Designing a minibinder against Spermadhesin-1

This site on bovine Spermadhesin-1 asks a binder to cover a strand surface where leucine and phenylalanine side chains lie among polar and charged ones, along with a neighbouring N-terminal loop. Burying the greasy groups is generally favorable, but polar groups that lose their water need new partners. The binder, 75 residues long, meets the site with two helices and the loop between them. All structures and binding effects described here are computed, not measured.

Target sequence: MDWLPRNTNCGGILKEESGVIATYYGPKTNCVWTIQMPPEYHVRVSIQYLQLNCNKESLEIIDGLPGSPVLGKICEGSLMDYRSSGSIMTVKYIREPEHPASFYEVLYFQDPQA

Starting binder: SLSAEERAMLRQVTLHYLGAVRRALRQGEKPIYIRVLKIQLNYYALEWARAVADAGIDSPELRRVLRQVREAVAA

Predicted starting complex, target first:
């Protein structure tokens, strides 16, 4: 059984064709992962299950580099799916400093452009 | 050894991924997406099974779900 790359450090540049962003349990409260695919692919992000503390934590899904338009700011739900307009997508996790990180798991994978 | 709360979380995540794989197959999702979902389903099914075994729990539910996981992954 092959495993996906699991990204549990606070942020970074992610270039694998597929992988997982999973909870960072360390002290940093603002983590930014930028997913960069080859130019012929879109990035898809899928969150199958999410139950953060909505008053203290959120995930942002951003269409491009940090600062690009936000596709969604989420804290709870299921079956959430996002597709970048180009080959880059950014995922941002933020929590209040005094609250422990909750479980989250964000799948990403390349999606061929038409 | 994981707590009862942690085992319950593994169960919940496993069931969500099982539903996700079944839905993706029904909807004819792209192979890479189905593959990613199957890998995660196996990952969490294994973690849940280990947590149950480490706790010494006999779980008919786990056995039923593991059969469903095998079927979904093979499809």
């Amino acid at each position: 059984m092959d495993w996906l790359p699991r990204n549990t450090n606070c942020g970074g540049i992610l270039k694998e064709e597929s992988g997982v962003i999973a909870t960072y349990y360390g002290p940093k409260t603002n983590c930014v992962w930028t997913i960069q695919m080859p130019p012929e692919y879109h990035v898809r992000v899928s969150i199958q299950y999410l139950q953060l503390n909505c008053n203290k934590e959120s995930l942002e899904i951003i269409d491009g580099l940090p600062g690009s338009p936000v596709l969604g700011k989420i804290c709870e739900g299921s079956l959430m799916d996002y597709r970048s307009s180009g080959s880059i997508m950014t995922v941002k996790y933020i929590r209040e400093p005094e609250h422990p990180a909750s479980f989250y798991e964000v799948l990403y994978f390349q999606d061929p452009q038409a | 050894s994981l707590s009862a709360e942690e085992r319950a979380m593994l169960r919940q995540v496993t069931l969500h991924y099982l539903g996700a794989v079944r839905r993706a197959l029904r909807q004819g999702e792209k192979p890479i997406y189905i593959r990613v979902l199957k890998i995660q389903l196996n990952y969490y099914a294994l973690e849940w099974a280990r947590a149950v075994a480490d706790a010494g729990i006999d779980s008919p539910e786990l056995r039923r779900v593991l059969r469903q996981v095998r079927e979904a992954v093979a499809a």

Each variant is made from the incumbent, the best design so far, and compared with it. Residues belong to the binder unless marked as the target's.

1. What M9A does is reduce predicted binding. M9, on the first helix, rests against target F103, whereas alanine makes no lasting contact. Losing that hydrophobic cover over the ring is the likely cost, and M9 stays.

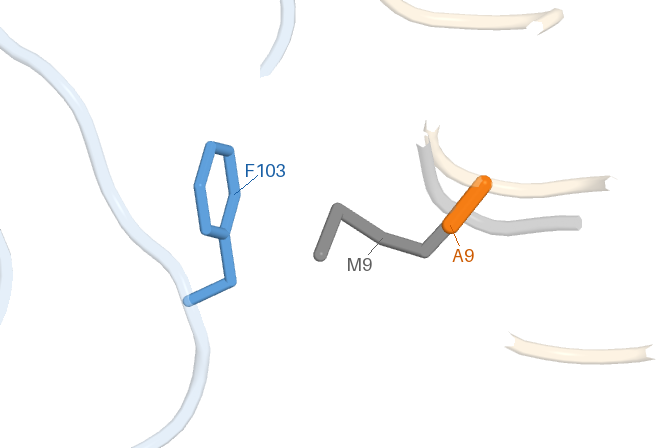
M9A beside target F103, with the old side chain in gray, the new one in orange and target residues in blue. Throughout, dashed lines are the polar contacts of just the one model drawn; the description keeps to bonds found in a majority of the models.

2. Following I32E, modelled binding is reduced. Both side chains lie against target F109 from the second helix, but a carboxylate is probably a poorer neighbour for that ring than isoleucine. A new hydrogen bond from R35 to target S18 does not make up the difference, and I32 stays.

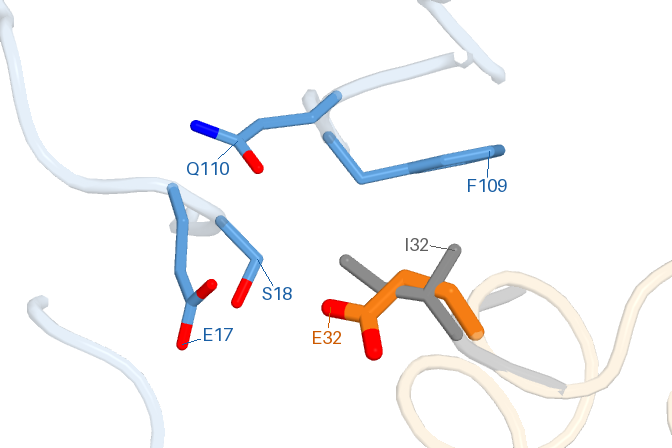
I32E with target E17, S18, F109 and Q110.

3. With Y17N introduced, predicted affinity holds about steady. Asparagine still touches target Q48 from the first helix, but gives up the tyrosine's contact with target L107 and its hydrogen bond to target E105. New contacts from M9 and V13 to target Y49 may compensate. The incumbent keeps Y17.

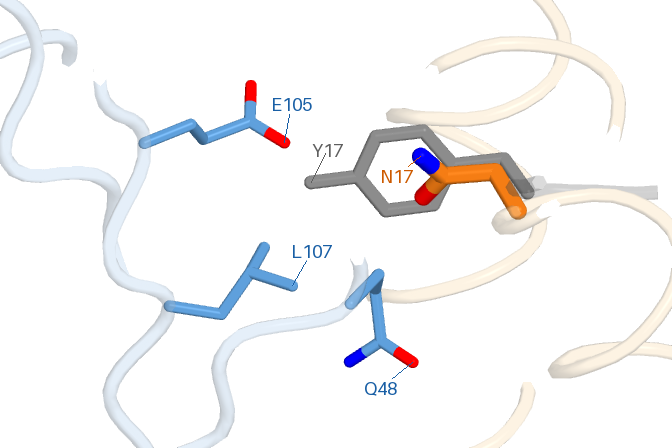
Y17N with target Q48, E105 and L107.

4. V13R registers as a gain in predicted affinity. Arginine sits against target F103 as valine does, and its long chain and positive charge may suit an aromatic face better. Nearby, H16 gains a contact with target Q48 while M9 loses target F103, so the contacts alone do not settle the cause. R13 is carried forward.

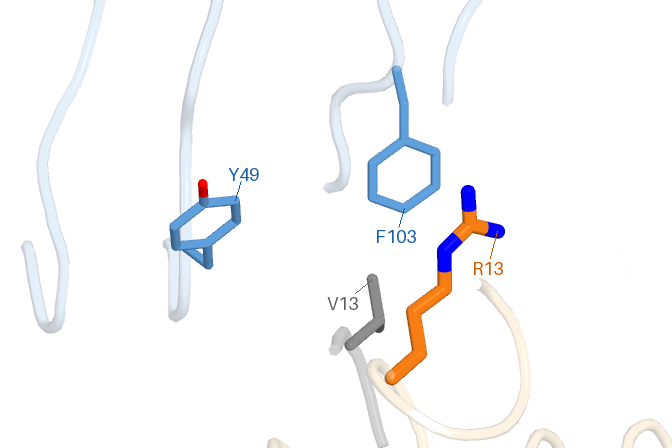
V13R with target Y49 and F103.

5. For R13I, V36R and Y44K together, the model expects binding to fall sharply. In the incumbent, R13 meets target F103, V36 nestles among target L4, L107 and F109, and Y44 hydrogen-bonds to target E105. A charge in the valine's greasy setting is a plausible problem, but the variant has no reliable pose and no edit can be singled out. None is kept.

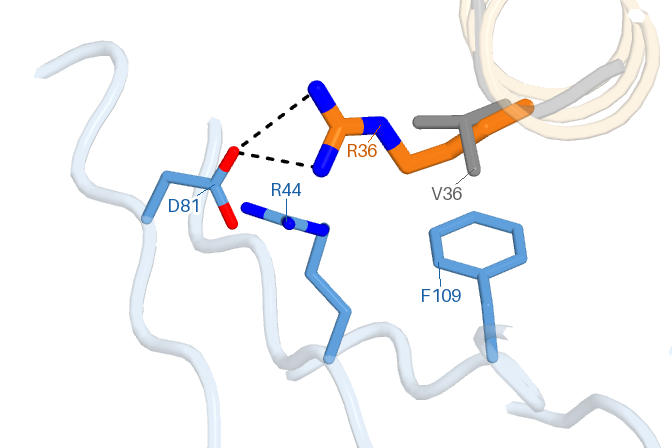
V36R with target R44, D81 and F109.

6. Predicted binding by the E29S variant trails that of the incumbent. E29, in the loop, only grazes target R44, and serine has no stable contact. Attraction between the opposite charges may matter even at that distance, though the salt bridge from K30 to target D111 also disappears. E29 stays.

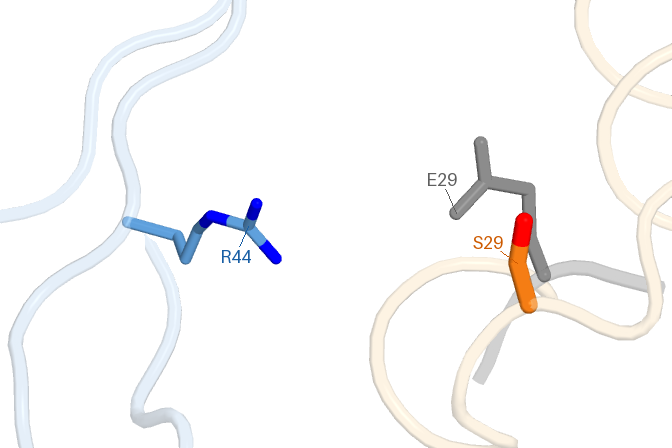
E29S with target R44.

7. What R13W, Y33S and V36W do together is greatly reduce predicted binding. Serine removes the Y33 ring that lies on target F109 and carries a hydroxyl to target S46 and Q48. The tryptophans add bulk where R13 meets target F103 and where V36 fits its hydrophobic patch. The variant cannot be placed with confidence, so the cause remains uncertain, and all three edits are dropped.

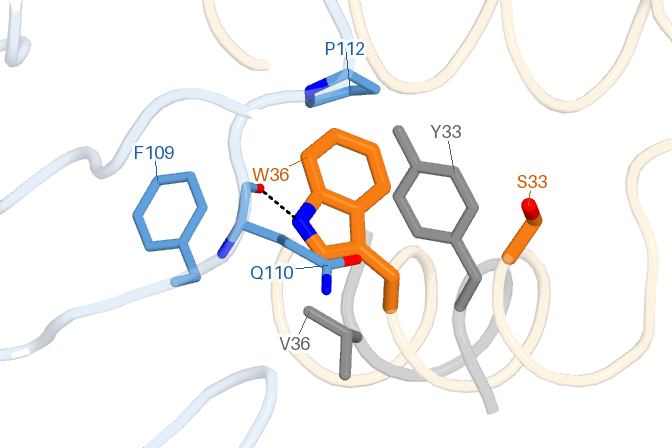
V36W and Y33S with target F109, Q110 and P112.

8. Following R13T, computed binding is weaker. Threonine only brushes target F103, and although M9 returns to that ring, Y33 loses its hydrogen bond to target Q48. Both threonine and valine rank below arginine here, which suggests that short, branched side chains serve this position less well. R13 stays.

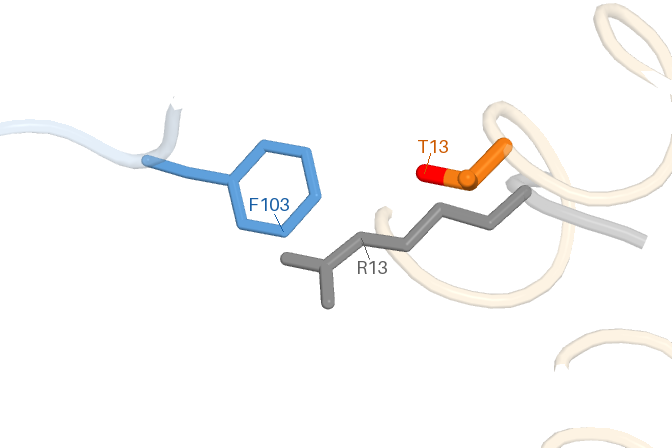
R13T with target F103.

9. With R13V, Y33W and I39W introduced, predicted affinity falls steeply. V13 touches target Y49 and F103. W33 lies against target S46, L107 and F109 but lacks the tyrosine's hydrogen bonds, while W39 keeps target D2 and loses the isoleucine's contacts with target W3 and L4. Each edit could contribute, and none is kept.

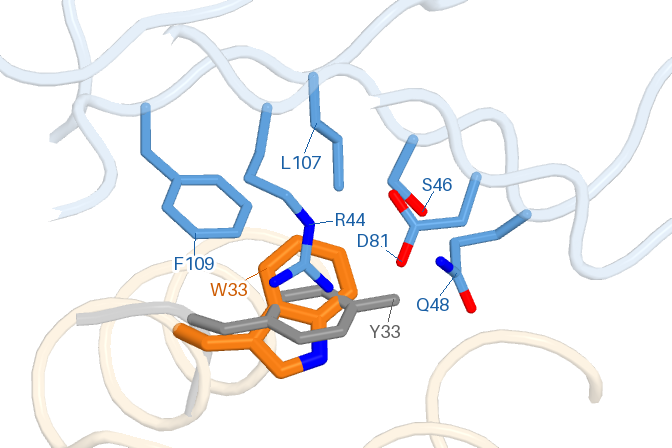
Y33W with target R44, S46, Q48, D81, L107 and F109.

10. I32F registers as a large loss in predicted affinity. Phenylalanine keeps target F109 and also reaches target Q110, D111 and P112, yet H16 and Y33 lose interactions with target Q48, and R23 leaves target L79. The larger ring may shift the binder, gaining local contact at the expense of the overall fit. I32 stays.

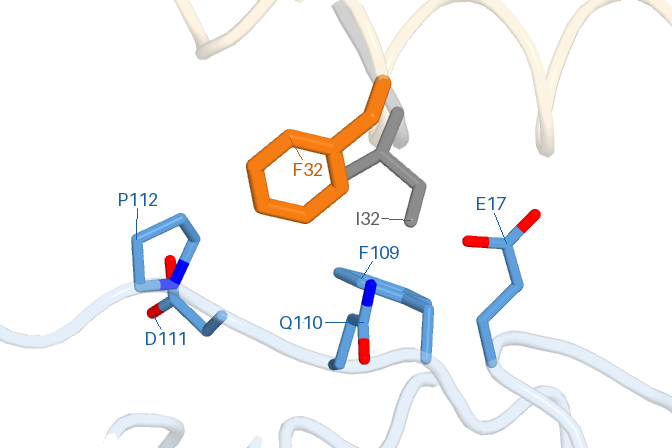
I32F with target E17, F109, Q110, D111 and P112.

11. For E29D, the model expects binding to fall sharply. Aspartate keeps the charge on a shorter side chain, yet no dependable pose emerges. The glutamate's faint contact with target R44 does not explain so large an effect, especially as uncharged serine costs less. E29 stays.

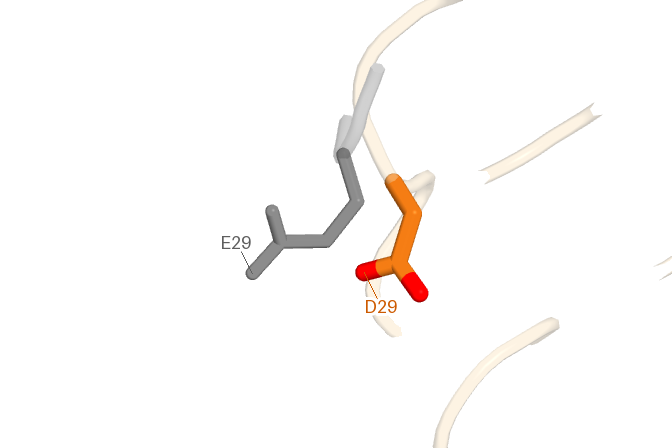
Close-up of the binder edit E29D.

12. Predicted binding by the K30S, I39R and Q40F variant falls far short of the incumbent's. The edits remove the lysine that pairs with target D111, put a charge beside the target's N-terminal loop, and replace the amide that hydrogen-bonds to target E105. Phenylalanine cannot supply that bond, but with three edits and no trustworthy pose, this is only one possible cause. None is kept.

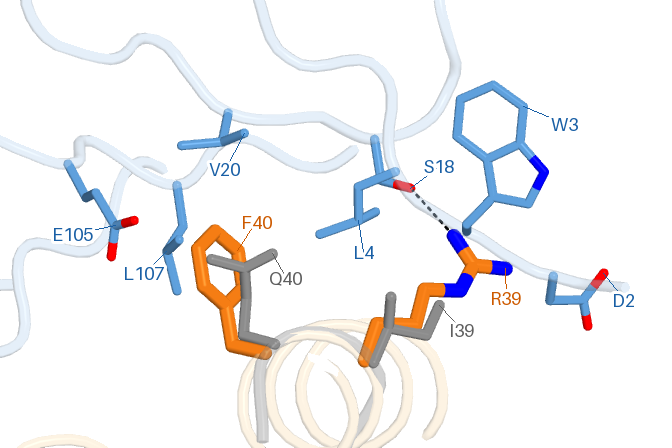
Q40F and I39R with target D2, W3, L4, V20, E105 and L107.

13. What L37S does is greatly reduce predicted binding. L37, on the second helix, presses against target Q48, whereas serine makes no steady contact, and Y33 also loses its packing against target S46. A small polar residue probably leaves this part of the interface underfilled. L37 stays.

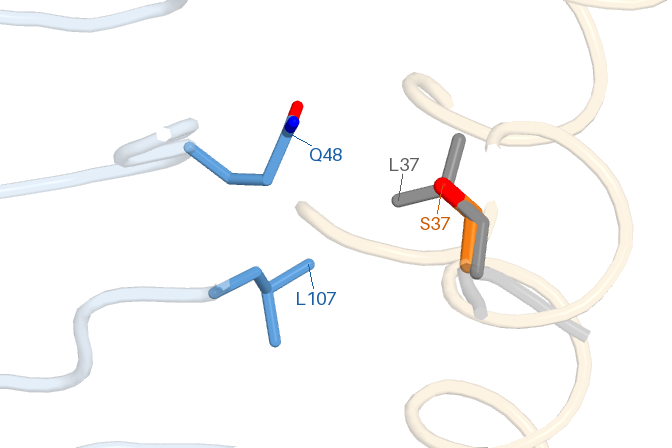
L37S with target Q48 and L107.

14. Following I39K, modelled binding is enhanced. Lysine keeps the contacts with target D2 and L4 and gives up target W3, which N42 now touches, while Q40 gains a hydrogen bond to target R6. A positive charge near the acidic target D2 may help, although no salt bridge to it is modelled. K39 is carried forward.

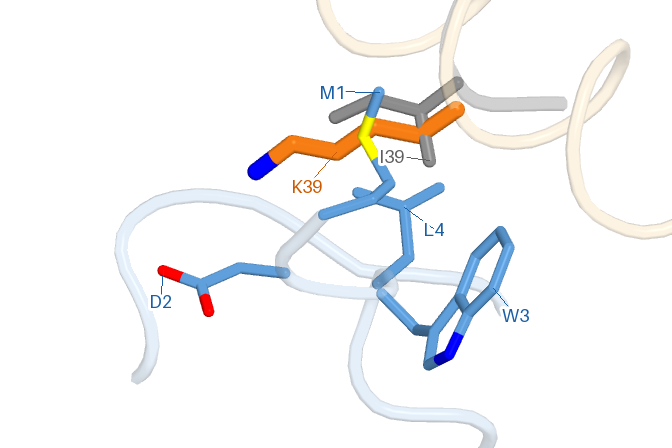
I39K with target M1, D2, W3 and L4.

15. With L37Y introduced, predicted affinity falls. Tyrosine trades target Q48 for target L107 and F109 and hydrogen-bonds to target S46. Meanwhile Y33 loses its own bond to target S46 and I32 leaves target F109, so the new ring seems to displace its neighbours. L37 stays.

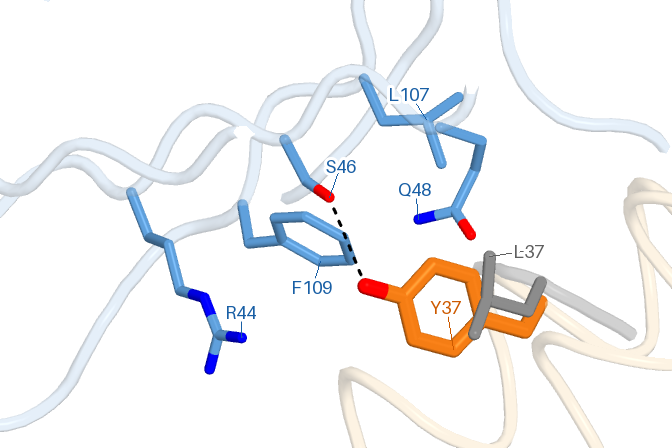
L37Y with target R44, S46, Q48, L107 and F109.

16. K30Y, Q40F and Y44R together register as a large loss in predicted affinity. In the incumbent, K30 pairs with target D111, and both Q40 and Y44 hydrogen-bond to target E105. Replacing those two partners at once may be costly, but the pose is too uncertain to tell. Q40F has now appeared in two poor variants, never alone. None of the edits is kept.

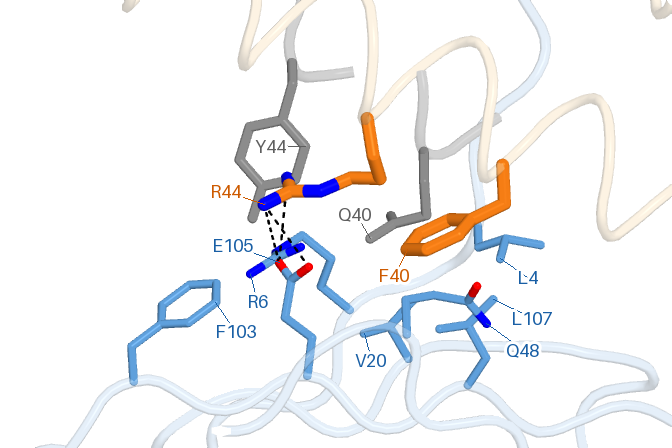
Q40F and Y44R with target L4, R6, F103, E105 and L107.

17. For R23L, the model expects binding to hold roughly level. R23 leans on target L79 from the first helix, and leucine makes no lasting contact. That interaction appears dispensable, or is offset by a new hydrogen bond from H16 to target Q48. The incumbent keeps R23.

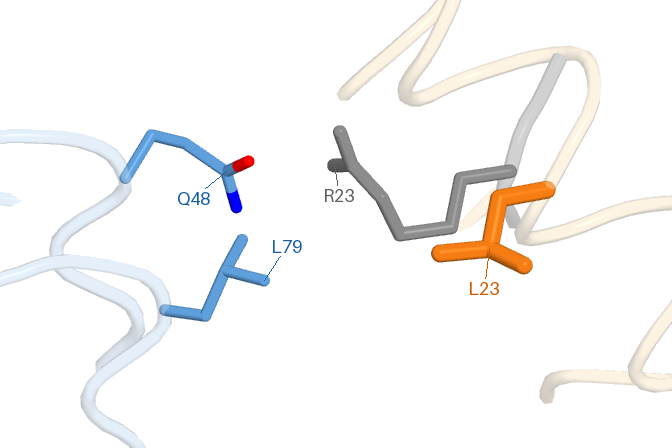
R23L with target Q48 and L79.

18. Predicted binding by the K30S, N42L and Y44W variant surpasses that of the incumbent. S30 gives up the salt bridge to target D111. L42 touches target M1 as well as the asparagine's partner, target W3, and W44 keeps a hydrogen bond to target E105 while extending to target F103. Broader hydrophobic cover with that bond preserved is a plausible reason, though no edit can be credited alone. All three are carried forward.

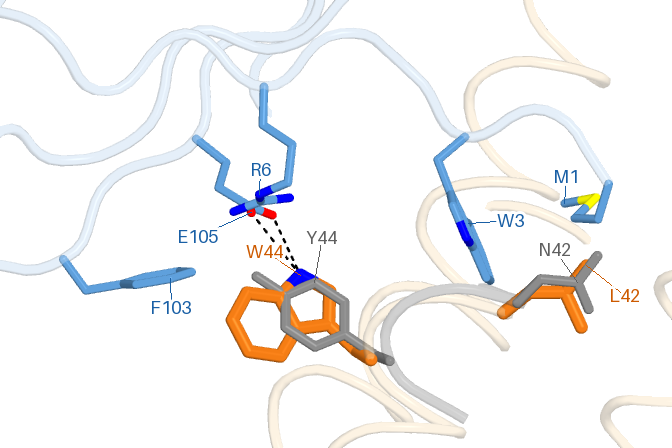
Y44W and N42L with target M1, W3, R6, F103 and E105.

19. What L42M does is leave predicted binding about where it is. Methionine lies against target M1 and W3 as leucine does, though K39 loses touch with target M1. Either hydrophobic side chain seems to serve, and the incumbent keeps L42.

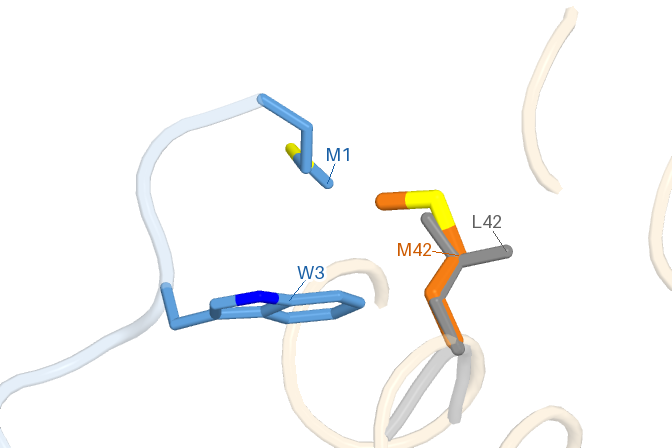
L42M with target M1 and W3.

The best design is variant 18, which carries V13R, K30S, I39K, N42L and Y44W. It is predicted to bind far better than the starting binder, and its interface is modelled with confidence.

Final binder: SLSAEERAMLRQRTLHYLGAVRRALRQGESPIYIRVLKKQLLYWALEWARAVADAGIDSPELRRVLRQVREAVAA

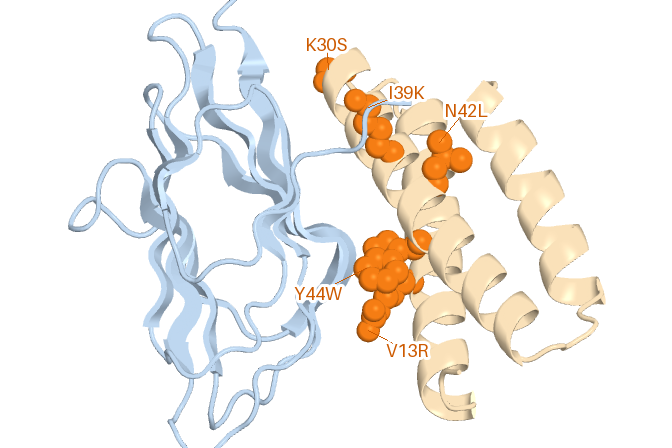
The final complex, with the target in pale blue, the binder in pale orange and the side chains that differ from the start as orange spheres.

Over the target's strands, the predictions favor aliphatic side chains of moderate size: I32 on target F109, V36 among target L4, L107 and F109, and L37 against target Q48. Around them they favor residues that both pack and hydrogen-bond, with Y33 serving target S46 and Q48, and Q40 and W44 serving target E105. The evidence for positions 33, 36, 40 and 44 comes only from combined edits. Toward the target's loops, they favor arginine at 13 against target F103 and lysine at 39 beside target D2, and accept leucine or methionine at 42 over target M1 and W3.

Positions 17 and 23 tolerate the edits tried, and the best design does without the salt bridge at 30. The predictions argue against glutamate or phenylalanine at 32, serine or tyrosine at 37, valine or threonine at 13, and shortening E29 or, in the starting binder, M9. They also disfavor larger rings that gain contacts while their neighbours lose hydrogen bonds.